# Side-chain substitutions in a minibinder against a Dyadobacter OmpA family protein

The target is an OmpA family protein from Dyadobacter, and the sequence used may cover just one domain. Its site is a largely polar, charged surface made of loops and neighboring helices.

Target sequence: MDKQAQELKQAIPDATVERVGEGINLTFNSGLLFKLNSSELSEGAKTELKKVGGILSKYDDTQILLEGHTDDTGSDDYNMKLSERRAESVSKYLESQNIPSARLRTKWYGESQPKFANDSEVNREKNRRVELAIFANDTMKKDAEKGEIR

Starting 68-residue minibinder: DEEREELKRRLDEAYERAYRAHKEFMKSFERRFKELGGDDKLLDRILDVMHSAFMLFARAFLRAYRSI

Co-folded model of the target and the binder:
Amino acid sequence: MDKQAQELKQAIPDATVERVGEGINLTFNSGLLFKLNSSELSEGAKTELKKVGGILSKYDDTQILLEGHTDDTGSDDYNMKLSERRAESVSKYLESQNIPSARLRTKWYGESQPKFANDSEVNREKNRRVELAIFANDTMKKDAEKGEIR
Amino acid sequence: DEEREELKRRLDEAYERAYRAHKEFMKSFERRFKELGGDDKLLDRILDVMHSAFMLFARAFLRAYRSI
């Protein structure tokens, strides 16, 4: 996981890459991922996600959870649909980069899980995001079963 | 300084008024469109246009705000 996180940091300097427990969390600002028409990936985003796809193929013993989030600009219903479309656009693109659908799950939360209070445009920009949680398959259980318990 | 921080506060307040107006407009439009029996797919496209237009303003605002 450390090696994968390091490669991701180098490949996608515009995203936040963090180690979270035994996993990796990638945070993409939606303004960087999507064209102004809300859910169409930009060409820059496709370039970066292609690099992410390559790293995910190299380290293929992981599951990927994609989570879509919005600010509170629209109604709850609109924001749920927006977050769904955005998560699915990223998922579809990763699939097109040969990541098996069995490794990909999507969730969307609309405006319901802000990281920051929606009380300024600075904070709302931070809430407009897609997160990728990368975590080991049950292979971590298999590695522990090989006697790597200390 | 205090003058720069006061400008930032006033700009943020003015922007928040525009934000609230936009948010209320989107909600009101959605409600009225549904009351008139409008197609959900068409509604989504119109809301996307409104959202996209406002995000252009949001991007420009943040660039200006951060330059202060």

The binder lay across the site with two helices. Each design below made one substitution in the incumbent, the best binder up to that point, and was compared with it. All structures and effects on binding were computational judgments from modelled interfaces, not measurements.

## Met26 to Phe

Changing Met26 to Phe in the binder's first helix gave stronger predicted binding. Methionine had rested against the target's Gly74 and Tyr78. Phenylalanine kept both and reached Ser75, while binder Met55 picked up target Thr73. Glycine leaves its backbone exposed, and a flat, rigid ring probably covered that surface better than a flexible chain. This design became the incumbent.

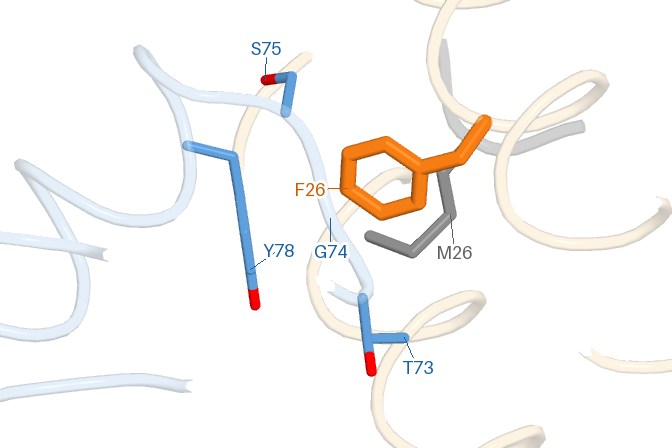
Met26 to Phe beside target Thr73, Gly74, Ser75 and Tyr78, with the old side chain gray, the new one orange and target residues blue. Dashes in these pictures mark polar contacts in a single prediction; the description keeps to bonds found in a majority of the models.

## Asp12 to Leu

With Asp12 changed to Leu in the first helix, the design underperformed in silico. Aspartate had only grazed target Ser120, leucine found no steady partner, and binder Phe61 lost contact with target Glu121. A hydrophobic group may have been ill suited to this polar edge.

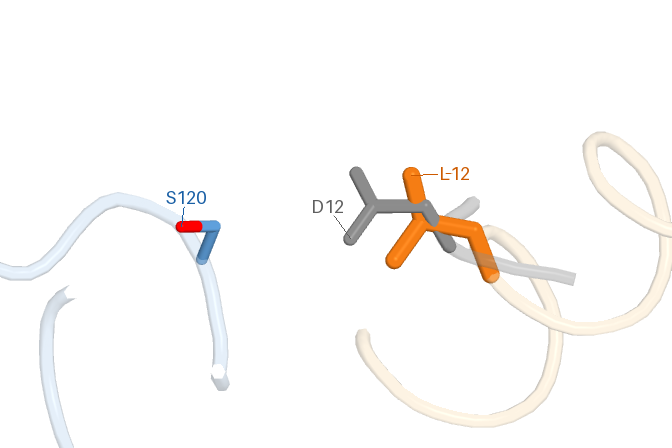
Asp12 to Leu, shown with target Ser120.

## Lys34 to Arg

Swapping Lys34 for Arg in the first helix left predicted binding about the same. Both formed a salt bridge with target Asp77, though arginine also came near the like-charged target Lys81. Either positive group seemed adequate, and lysine stayed.

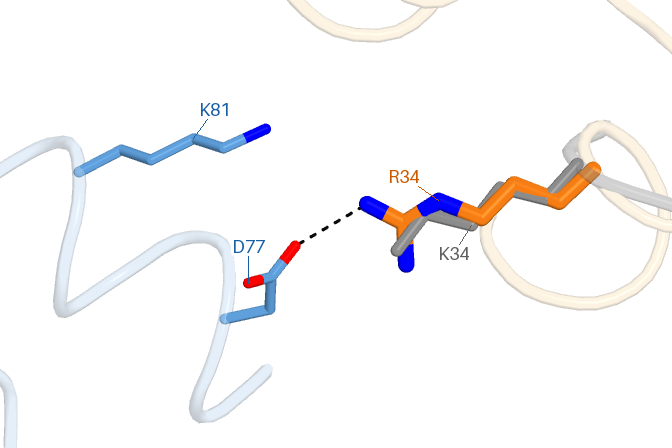
Lys34 to Arg, shown with target Asp77 and Lys81.

## Ala58 to Arg

Predicted binding was weaker when Ala58, in the second helix, became Arg. Alanine had sat against target Glu121. Arginine added a salt bridge to it but approached the positive target Arg128. Binder Phe61 and Leu62 lost contact with Glu121, and binder Lys23 lost its hydrogen bond to the backbone of target Asp72. The extra bulk apparently disturbed more than the charge pair repaid.

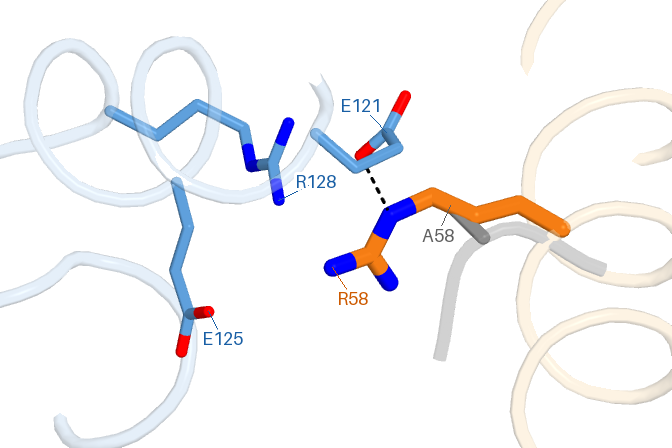
Ala58 to Arg, shown with target Glu121, Glu125 and Arg128.

## Ala58 to His

The Ala58 to His design underperformed in silico by a wide margin. Histidine hydrogen-bonded to target Glu121, but binder Tyr15 lost its own bond to that residue. Binder Lys23 lost its bond to the target's Asp72 backbone, and binder Met55 left target Thr73. As with arginine, the likely problem was too little room.

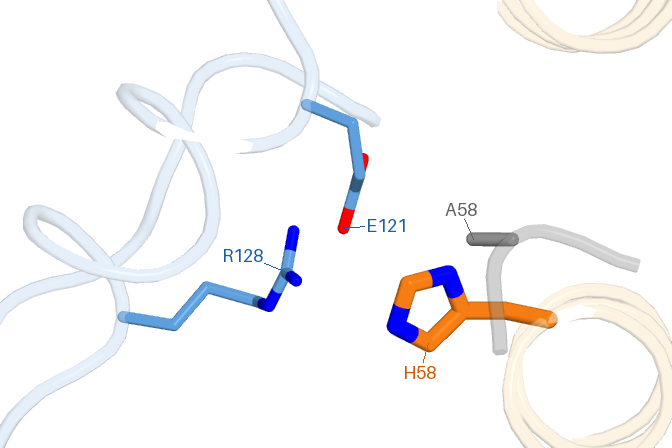
Ala58 to His, shown with target Glu121 and Arg128.

## Phe26 to Tyr

Replacing Phe26 with Tyr made predicted binding weaker. The ring still met target Gly74 and Tyr78 but no longer Ser75, although binder Tyr19 gained hydrogen bonds to target Thr73. The added hydroxyl found no bonding partner on the target and may have nudged the ring out of place.

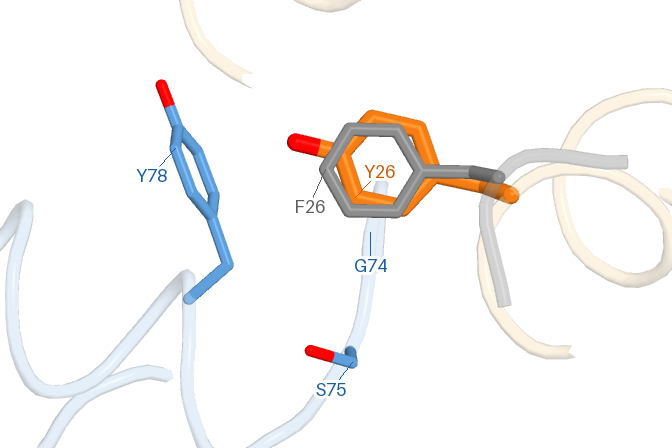
Phe26 to Tyr, shown with target Gly74, Ser75 and Tyr78.

## Lys23 to Arg

Lys23 to Arg, in the first helix, performed on a par with the incumbent in silico. Arginine preserved lysine's salt bridge and backbone hydrogen bond with target Asp72 and added a salt bridge to target Glu111. Binder Tyr19 also gained contacts with the target's Asp72 and Thr73. Exposed charge pairs compete with water, which may explain the lack of benefit. Lysine was retained.

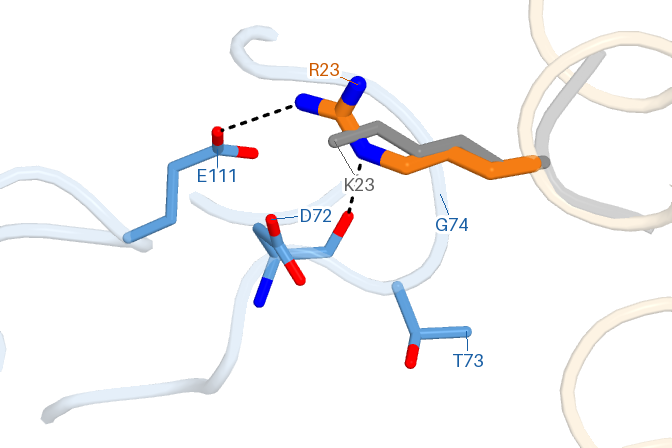
Lys23 to Arg, shown with target Asp72, Thr73, Gly74 and Glu111.

## His51 to Gly

The design with His51 changed to Gly in the second helix underperformed in silico. Histidine had leaned on target Tyr78, whereas glycine merely brushed target Asn37. New contacts from binder Asp48 to target Asn37 and from binder Met55 to target Leu36 did not compensate. Removing the ring probably left a gap, and glycine also tends to destabilize helices.

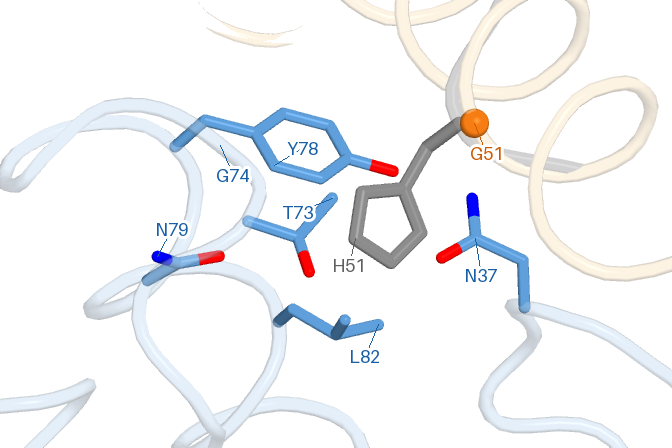
His51 to Gly, shown with target Asn37, Thr73, Gly74, Tyr78, Asn79 and Leu82.

## Arg59 to Gln

Substituting Gln for Arg59 in the second helix made little difference to predicted binding. Arginine had only skimmed target Leu36, and glutamine made no lasting contact, so there was apparently little to lose. The incumbent stood.

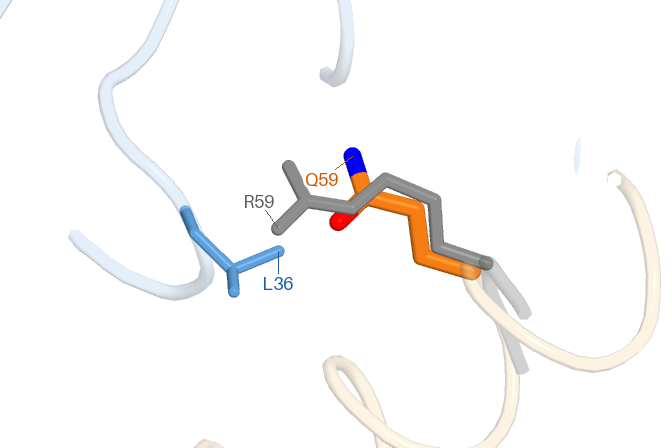
Arg59 to Gln, shown with target Leu36.

## Phe61 to Arg

Phe61 to Arg, also in the second helix, led to weaker predicted binding. Phenylalanine had lain against target Glu121, but arginine hardly reached it and formed no salt bridge. Binder Ala58 and Leu62 lost Glu121 too, and binder Lys23 lost its bond to the target's Asp72 backbone. Here a shaped, nonpolar surface seemed more useful than an opposite charge.

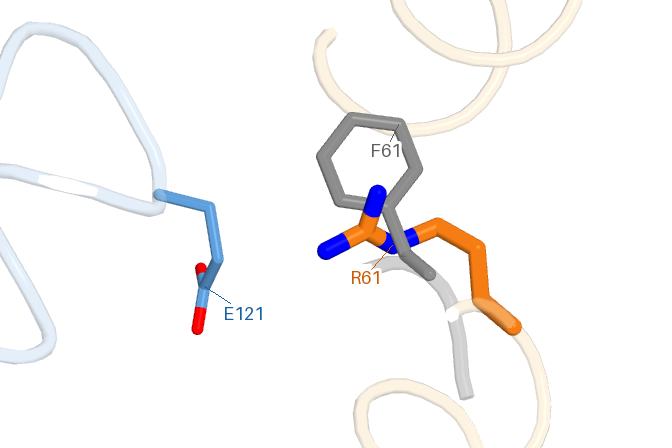
Phe61 to Arg, shown with target Glu121.

## Leu56 to Trp

Predicted binding was essentially unchanged when Leu56, in the second helix, became Trp. Both side chains touched target Leu36, and the much larger ring found no additional partner. The substitution was not kept.

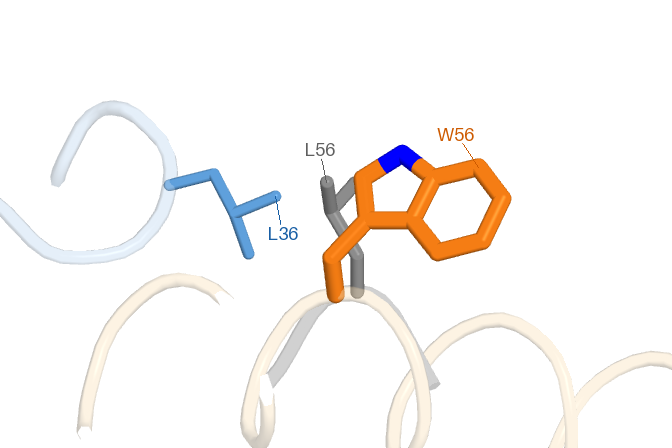
Leu56 to Trp, shown with target Leu36.

## Tyr19 to His

With Tyr19 changed to His in the first helix, the design outperformed the incumbent in silico. Tyrosine had hydrogen-bonded to target Asp72 and rested on target Thr73 and Arg124. Histidine instead rested on Asp72 and Arg124 and hydrogen-bonded to Thr73 and Arg124. Its compact ring, able to donate and accept hydrogen bonds, plausibly fitted this polar spot better. Although binder Lys23 lost its bond to the Asp72 backbone, this became the new incumbent, carrying Phe26 and His19.

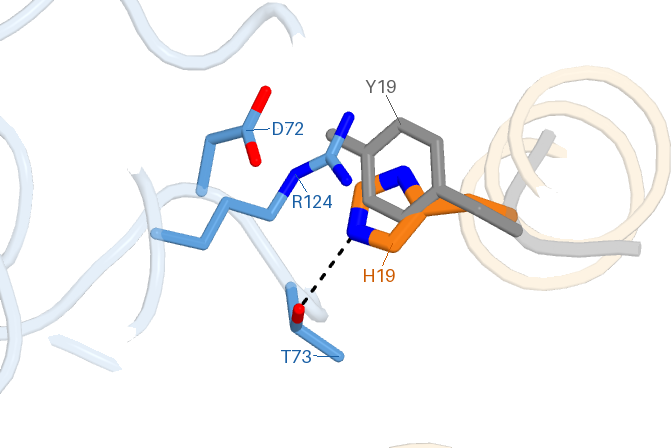
Tyr19 to His, shown with target Asp72, Thr73 and Arg124.

## Leu56 to Glu

Leu56 to Glu neither strengthened nor weakened predicted binding appreciably. Glutamate touched target Leu36 as leucine had, presumably through its carbon stem. Together with the tryptophan result, this suggested a permissive position. Leucine remained.

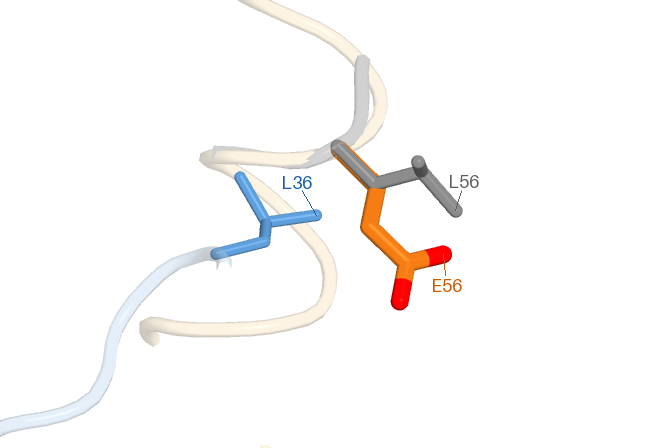
Leu56 to Glu, shown with target Leu36.

## Phe26 to Asn

When Phe26 became Asn, the design underperformed in silico. The short polar side chain held none of the ring's contacts with target Gly74, Ser75 and Tyr78, and binder Lys27 also lost Ser75. Gains by binder His19 at target Thr73 and binder Lys23 at target Asp72 did not offset this. The patch appeared to need broad nonpolar cover.

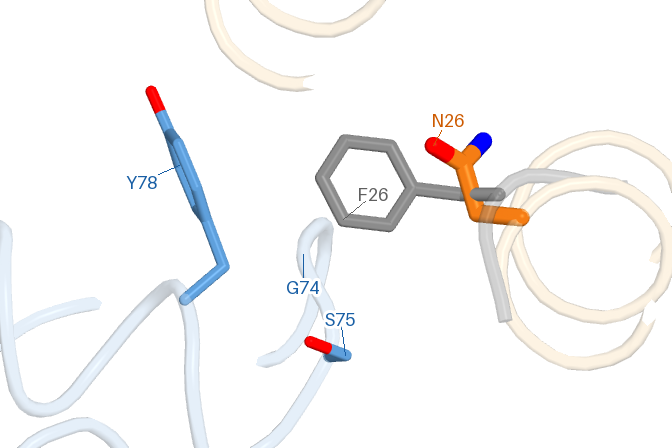
Phe26 to Asn, shown with target Gly74, Ser75 and Tyr78.

## Leu62 to Phe

Changing Leu62 to Phe in the second helix left predicted binding roughly level. Leucine had spanned target Glu121, Val122 and Glu125, while phenylalanine met only Glu121. Binder Tyr15 lost Glu121 and binder His19 lost its bond to target Arg124, though binder Lys23 settled against target Asp72. The contacts did not explain why these losses were tolerated. Leucine was kept.

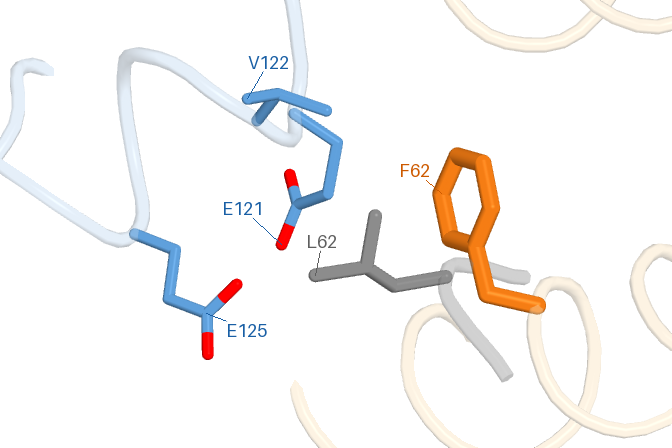
Leu62 to Phe, shown with target Glu121, Val122 and Glu125.

## Asp48 to Gln

The design with Asp48 changed to Gln in the second helix roughly matched the incumbent in silico. Aspartate had a hydrogen bond to target Tyr78 and a salt bridge to target Arg85. Glutamine gave up both, stayed against Tyr78 and bonded to the backbone of target Asn37. Binder Asp44 switched its salt bridge from target Lys81 to Arg85, perhaps cushioning the loss. The substitution was not adopted.

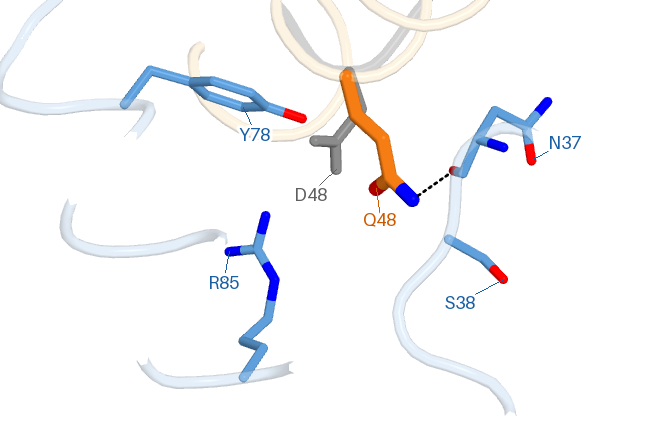
Asp48 to Gln, shown with target Asn37, Ser38, Tyr78 and Arg85.

## Glu16 to Thr

Weaker predicted binding followed the change of Glu16 to Thr in the first helix. Glutamate's salt bridge with target Arg124 disappeared, and threonine only grazed target Asp119. Binder His19 lost its bond to Arg124 while gaining contacts with target Asp72 and Thr73, and binder Lys23 bonded to the Asp72 backbone. Threonine probably lacked the reach and charge to hold the arginine.

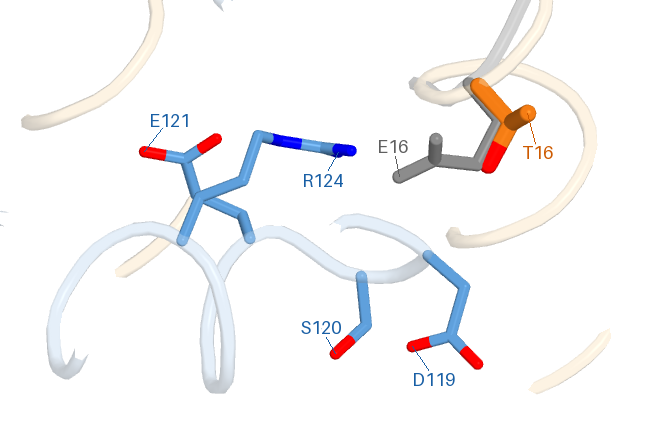
Glu16 to Thr, shown with target Asp119, Ser120, Glu121 and Arg124.

## Ala58 to Pro

Ala58 to Pro made predicted binding far weaker. Proline pressed on target Glu121, which alanine only lightly touched in this incumbent. Binder Tyr15 lost its bond to Glu121, and binder His19 traded its bonds to target Thr73 and Arg124 for bonding to Asp72. Proline cannot donate a backbone hydrogen bond, so it likely strained the helix as well as crowding a tight spot.

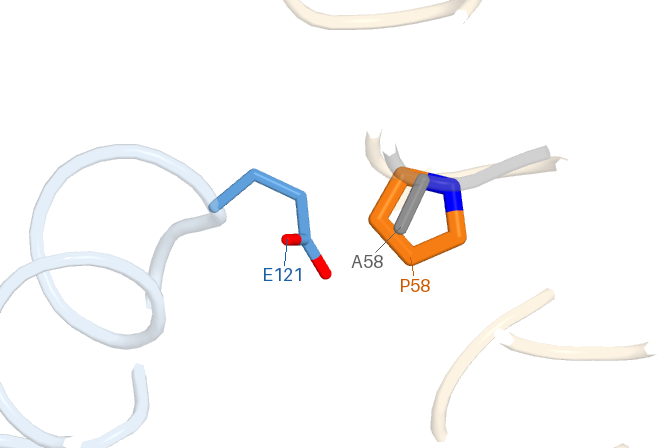
Ala58 to Pro, shown with target Glu121.

## Tyr15 to His

Replacing Tyr15 with His in the first helix had no clear effect on predicted binding. Both rings lay against target Glu121 and hydrogen-bonded to it, so either seemed able to do the job. Binder His19 exchanged its bond to target Arg124 for one to target Asp72. Tyrosine stayed.

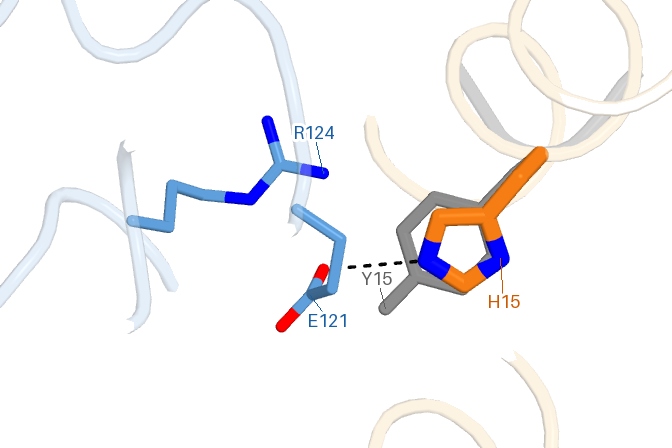
Tyr15 to His, shown with target Glu121 and Arg124.

## The resulting binder

The best design overall carried just Met26 to Phe and Tyr19 to His. Its predicted binding was far stronger than the starting design's, and its interface was modelled with confidence.

Final sequence: DEEREELKRRLDEAYERAHRAHKEFFKSFERRFKELGGDDKLLDRILDVMHSAFMLFARAFLRAYRSI

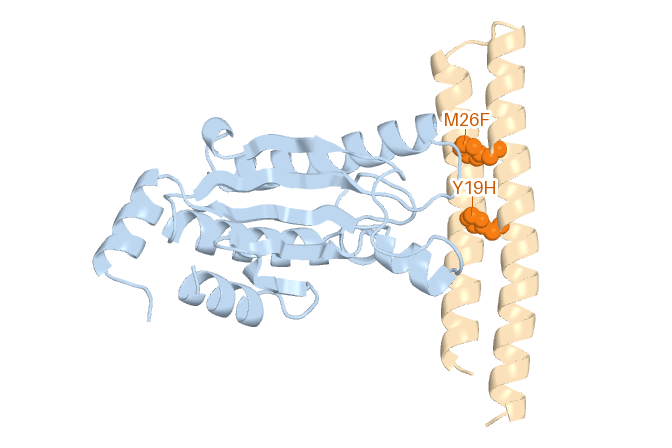
The final complex, with the target pale blue, the binder pale orange and the substituted side chains, His19 and Phe26, as orange spheres.

## What this target wants from a binder

Around the target's Gly74, Ser75 and Tyr78, the predictions favored cover by rings: phenylalanine at binder position 26, in preference to methionine, tyrosine or asparagine, and histidine over glycine at 51. Between target Asp72, Thr73 and Arg124, they favored a compact polar histidine at binder position 19, supported by glutamate at 16 pairing with Arg124.

At target Glu121, fit appeared to matter more than charge. The favored binder residues were a small, helix-friendly alanine at 58, phenylalanine at 61 and a hydrogen-bonding ring at 15.

Elsewhere the predictions allowed latitude. Lysine or arginine served at binder positions 23 and 34, opposite target Asp72 and Asp77, and the substitutions tried at 48, 56, 59 and 62 made little difference.

The predictions argued most strongly against histidine or proline at binder position 58. They also disfavored arginine at 58 or 61, leucine at the polar edge at 12, and threonine at 16. An added salt bridge or hydrogen bond was no guarantee of stronger predicted binding, especially when neighboring contacts were lost in making it.